Q: What is the target?

A: It is a bacterial plasmid stabilization protein, or possibly one domain of it. The binder is a nanobody.

Q: The target sequence is MRRSTNTRLSIVSRYYTLSAKAQRDIHSIAKQSMANFGEMQTREYVTGLKEVLGGLAINPDKGKSFTNKSDQREYCYLRYMSHVVYYRQRERDIFIIRILHRRMLPERHL

The starting nanobody is QVQLQESGGGLVQAGGSLRLSCAASGNTSELDSFGWYRQAPGKEREFVAAIFWLDITHYADSVKGRFTISRDNAKNTVYLQMNSLKPEDTAVYYCASGFGKYWGQGTQVTVSS

Which site is involved?

A: A mostly helical surface spanning target residues I26 to L53, with strand residues Y16 and L18. Numbering is sequential along each chain, without an antibody scheme. All structures and binding outcomes here are predicted by modelling, not measured. The starting nanobody has no reliable pose.

Q: Do the CDR2 substitutions F52→R and L54→T weaken the predicted interaction?

A: Yes, they weaken it. Two hydrophobic side chains become polar, but with neither design placed reliably, contacts cannot explain why.

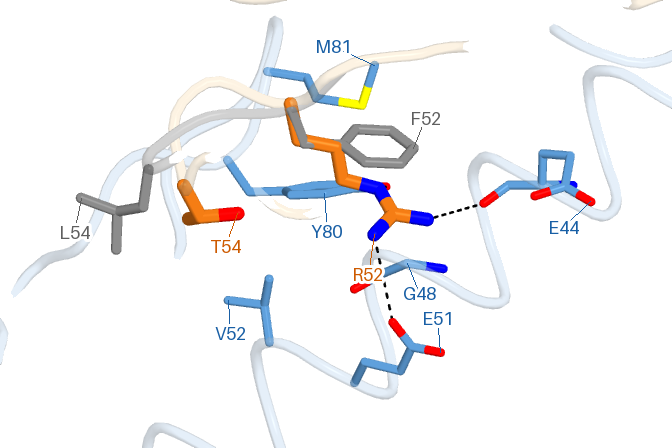
F52→R and L54→T near target E44, E51 and Y80, with the old binder laid onto the new pose, old side chains gray, new ones orange and target residues blue. Each close-up shows one of several predicted models, with close polar atoms joined by dashes; some don't hold up in repeat predictions, and the text doesn't count them.

Q: Is modelled binding worse or better with G100→R in CDR3?

A: Most likely neither. The arginine forms a salt bridge with target E39 and rests against M40, yet brings no clear gain. The start remains the best design so far.

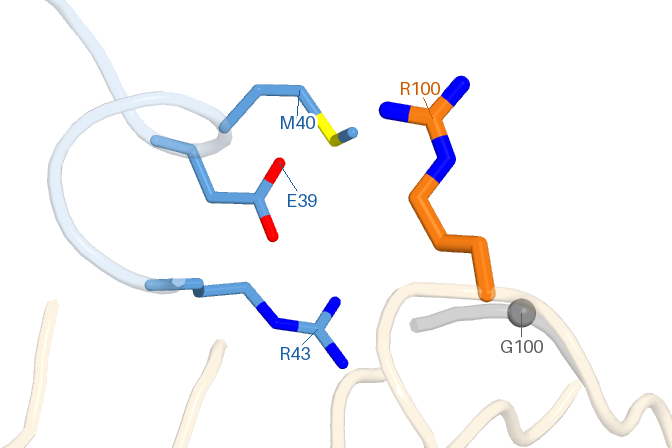
G100→R with target E39, M40 and R43.

Q: Is the L54→Y mutant predicted to strengthen or weaken binding?

A: To weaken it. Leucine gives way to a larger aromatic ring, but there is no dependable pose to interpret before or after.

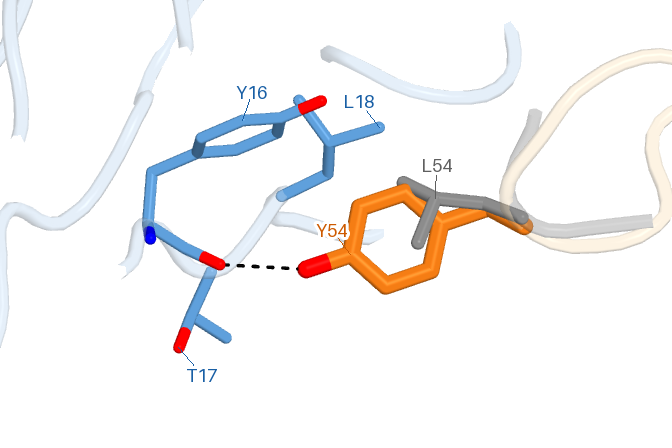
L54→Y near target Y16, T17 and L18, with the old binder laid onto the new pose.

Q: Does S33→D in CDR1 weaken the modelled interaction?

A: No, it tightens, and this mutant becomes the best design so far. The nanobody now has a defined pose, though D33 makes no consistent target contact. Its negative charge may suit nearby target R43.

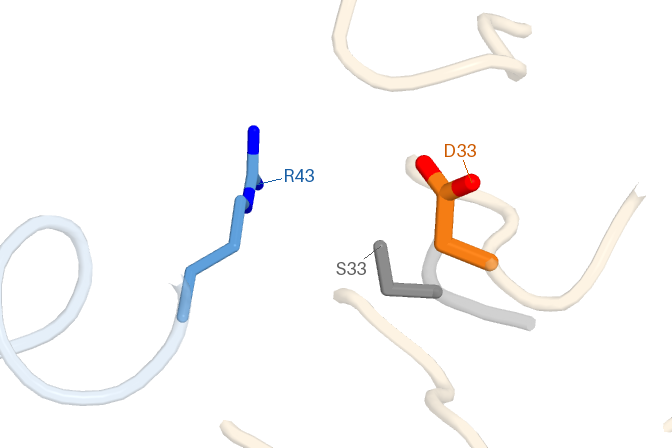
S33→D with target R43.

Q: Does predicted binding get worse or better with I56→V in CDR2?

A: Much worse. I56 lies against target H27 and A30, and with valine the pose becomes uncertain. Being one carbon shorter may leave that patch poorly filled.

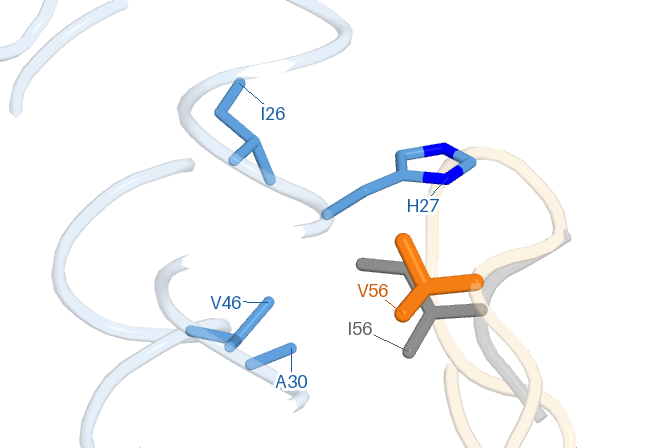
I56→V with target I26, H27, A30 and V46.

Q: Is neighbouring D55→E predicted to strengthen or weaken binding?

A: To weaken it greatly, with no reliable pose left. D55 only grazes target H27 and glutamate keeps its charge, so the contacts do not explain this. The loop's shape may depend on the shorter side chain.

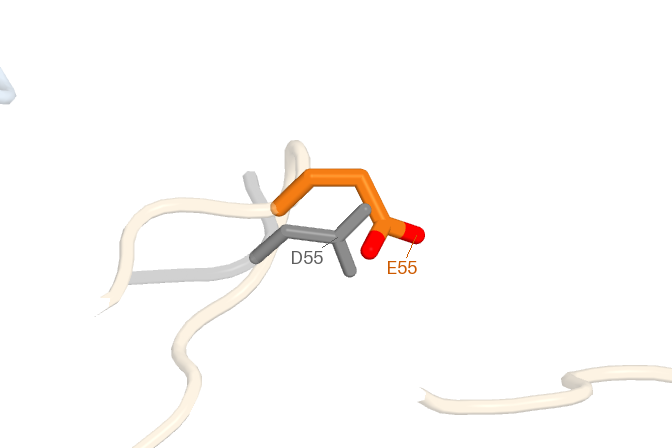
D55→E, with no target residue close enough to be drawn.

Q: Does F99→G in CDR3 weaken the predicted interaction?

A: No, it is essentially unaffected. F99 sits against target R43 and T47, while glycine only brushes R43. Binder D33 gains packing and a salt bridge with R43, and binder F52 reaches target T42, which may compensate. The substitution is not kept.

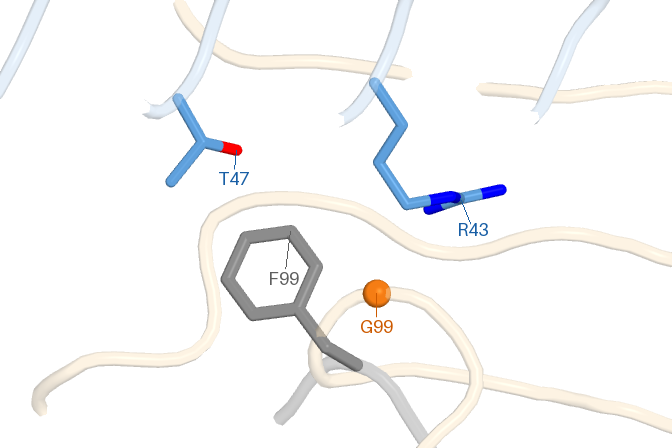
F99→G with target R43 and T47.

Q: Is modelled binding worse or better with L54→Q and I56→L together?

A: Much worse, and the pose is no longer dependable. Binder L54 nestles against target L18 and I26, with a backbone hydrogen bond to H27. Polar glutamine probably suits that spot poorly, but leucine also reshapes the side chain facing target H27 and A30, so either could be responsible.

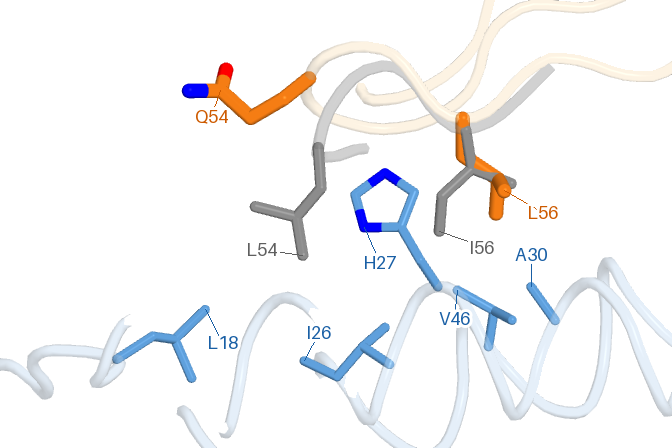
L54→Q and I56→L with target L18, I26, H27 and A30, the mutant laid onto the earlier pose.

Q: Is the mutant with F52→L and F99→W predicted to strengthen or weaken binding?

A: Neither, so it is set aside. L52 keeps phenylalanine's contact with target R43 and adds V46, while W99 covers R43 and T47 as before. Binder D33 gains a salt bridge to R43 and binder H58 meets target T42. Extra contacts need not add up to a gain.

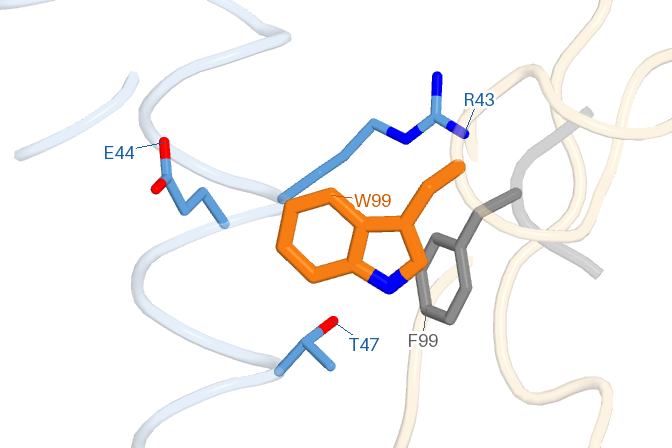
F99→W with target R43, E44 and T47.

Q: Does L54→V weaken the modelled interaction?

A: Yes, severely, leaving no trustworthy pose. Valine is still hydrophobic, but may be too small to fill leucine's place against target L18 and I26.

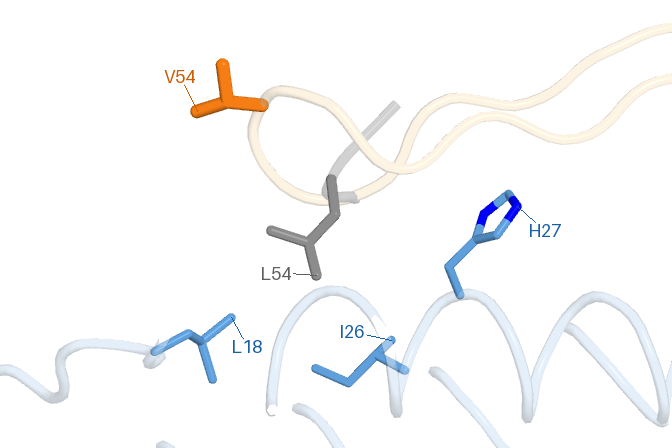
L54→V with target L18, I26 and H27.

Q: Does predicted binding get worse or better with W53→V in CDR2?

A: Much worse. The tryptophan spans target I26, V46, K50 and L53, and without it the placement is uncertain. Valine probably cannot cover so broad and largely nonpolar a surface.

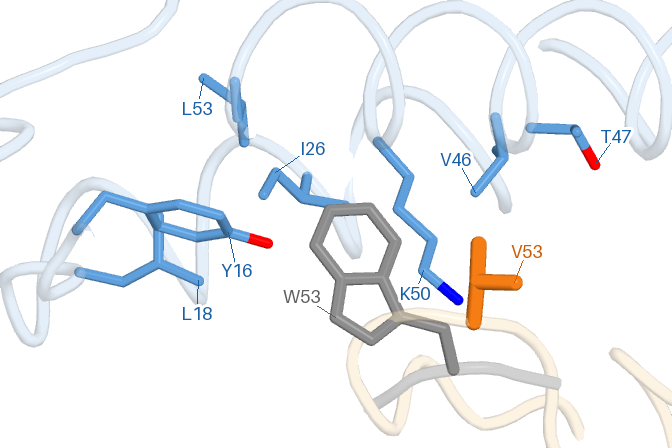
W53→V with target I26, V46, K50 and L53.

Q: Are F52→I and F99→N together predicted to strengthen or weaken binding?

A: To strengthen it, and both enter the best design so far. Position 52 trades target R43 for V46, a natural hydrophobic partner for isoleucine. N99 only skims R43 and T47, where phenylalanine packed. Binder W53 also reaches target Y16, and binder I56 reaches I26. CDR2 may be seated more snugly, but neither substitution can be credited alone.

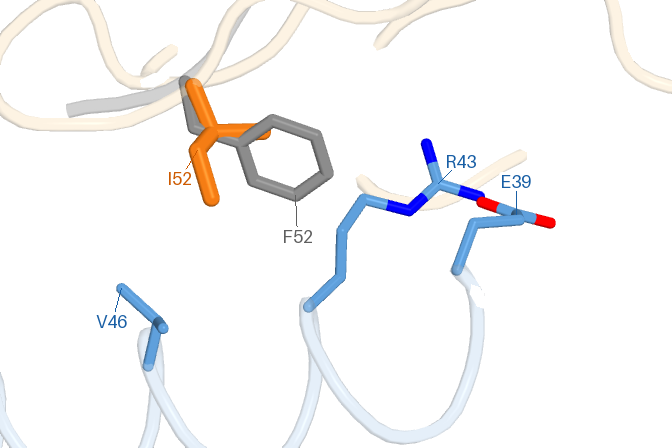
F52→I with target E39, R43 and V46.

Q: Do D32→S in CDR1 and the reversion I52→F weaken the predicted interaction?

A: Yes, greatly. D32 packs against target K50 and forms a salt bridge with it, whereas serine makes only glancing contact with T47 and K50. Position 52 leaves target V46 for T42 and R43. The pose shifts, and binder L54 loses its backbone hydrogen bond to H27. Lost charge pairing, the bulkier ring or both could be the cause.

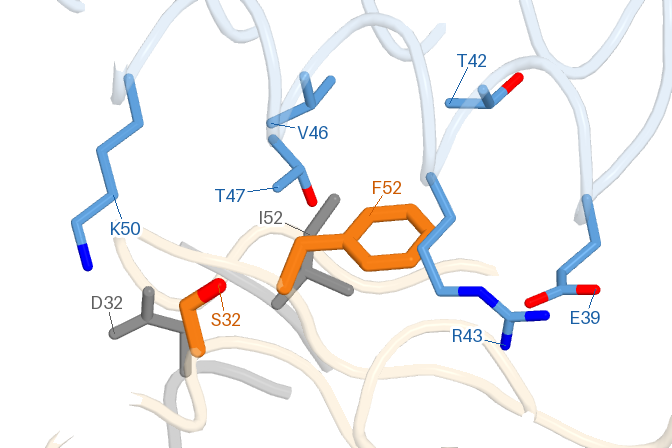
D32→S and I52→F with target T42, R43, V46, T47 and K50.

Q: Is modelled binding worse or better with L54→K?

A: Much worse, with no reliable pose. Lysine would bring a charge to the nonpolar patch at target L18 and I26, where burying it is probably costly.

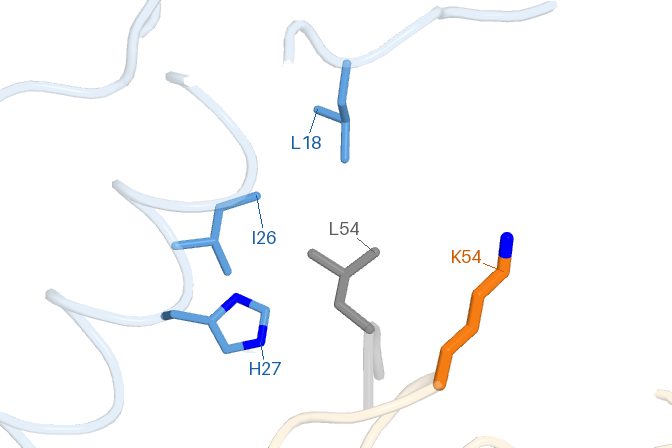
L54→K with target L18, I26 and H27, the mutant laid onto the earlier pose.

Q: Is H58→L in CDR2 predicted to strengthen or weaken binding?

A: To strengthen it greatly, making this the best design so far. Histidine touches target A30, M34 and T42, and leucine retains only M34 and T42. The gain plausibly comes from a better match, since a nonpolar side chain suits methionine and threonine's methyl group more than a polar ring does.

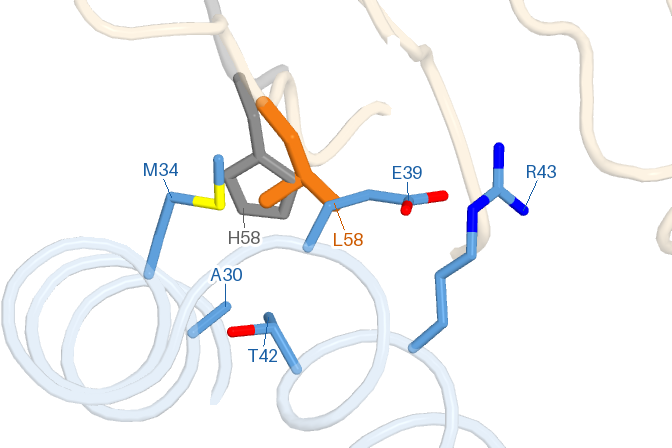
H58→L with target A30, M34 and T42.

Q: Does L54→I weaken the modelled interaction?

A: No, it is essentially unaffected, and leucine stays. Isoleucine preserves the contacts with target L18 and I26 and the backbone hydrogen bond to H27, and also leans on H27. Alongside the other mutants here, this suggests the position needs a nonpolar side chain of leucine's size.

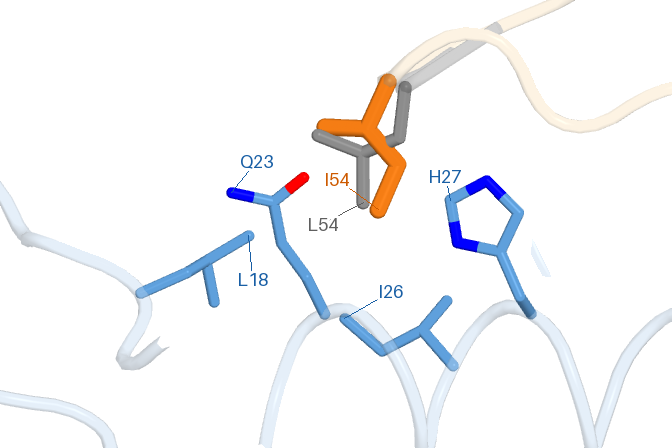
L54→I with target L18, Q23, I26 and H27.

Q: Which design is best overall?

A: The one carrying S33→D, F52→I, F99→N and H58→L. It has a confidently modelled interface and is predicted to bind far better than the start.

Its sequence is QVQLQESGGGLVQAGGSLRLSCAASGNTSELDDFGWYRQAPGKEREFVAAIIWLDITLYADSVKGRFTISRDNAKNTVYLQMNSLKPEDTAVYYCASGNGKYWGQGTQVTVSS

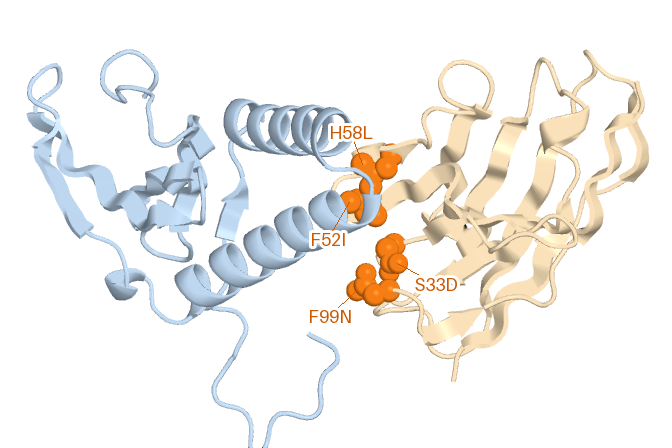
The whole final complex, with the target pale blue, the binder pale orange and side chains that differ from the start as orange spheres.

Q: What does this target want from a binder?

A: The predictions favor a closely fitted hydrophobic CDR2. That means a large aromatic, W53, across target I26, V46, K50 and L53, and leucine or isoleucine at 54 against L18 and I26, with its backbone bonded to H27. Binder I56 covers target H27 and A30, L58 covers M34 and T42, and I52 meets V46, though its separate contribution is unknown.

Around this core, they favor acidic side chains in CDR1, with binder D32 paired to target K50 and D33 to R43. In the framework, binder Y37 hydrogen bonds to target E39 and F47 rests on M34 and E39, but neither is tested by substitution. Position 99 appears tolerant.

They argue against shrinking binder positions 53, 54 or 56 to valine, putting polar, charged or bulky aromatic residues at 54, lengthening D55 to glutamate, and combining loss of D32's charge with phenylalanine at 52.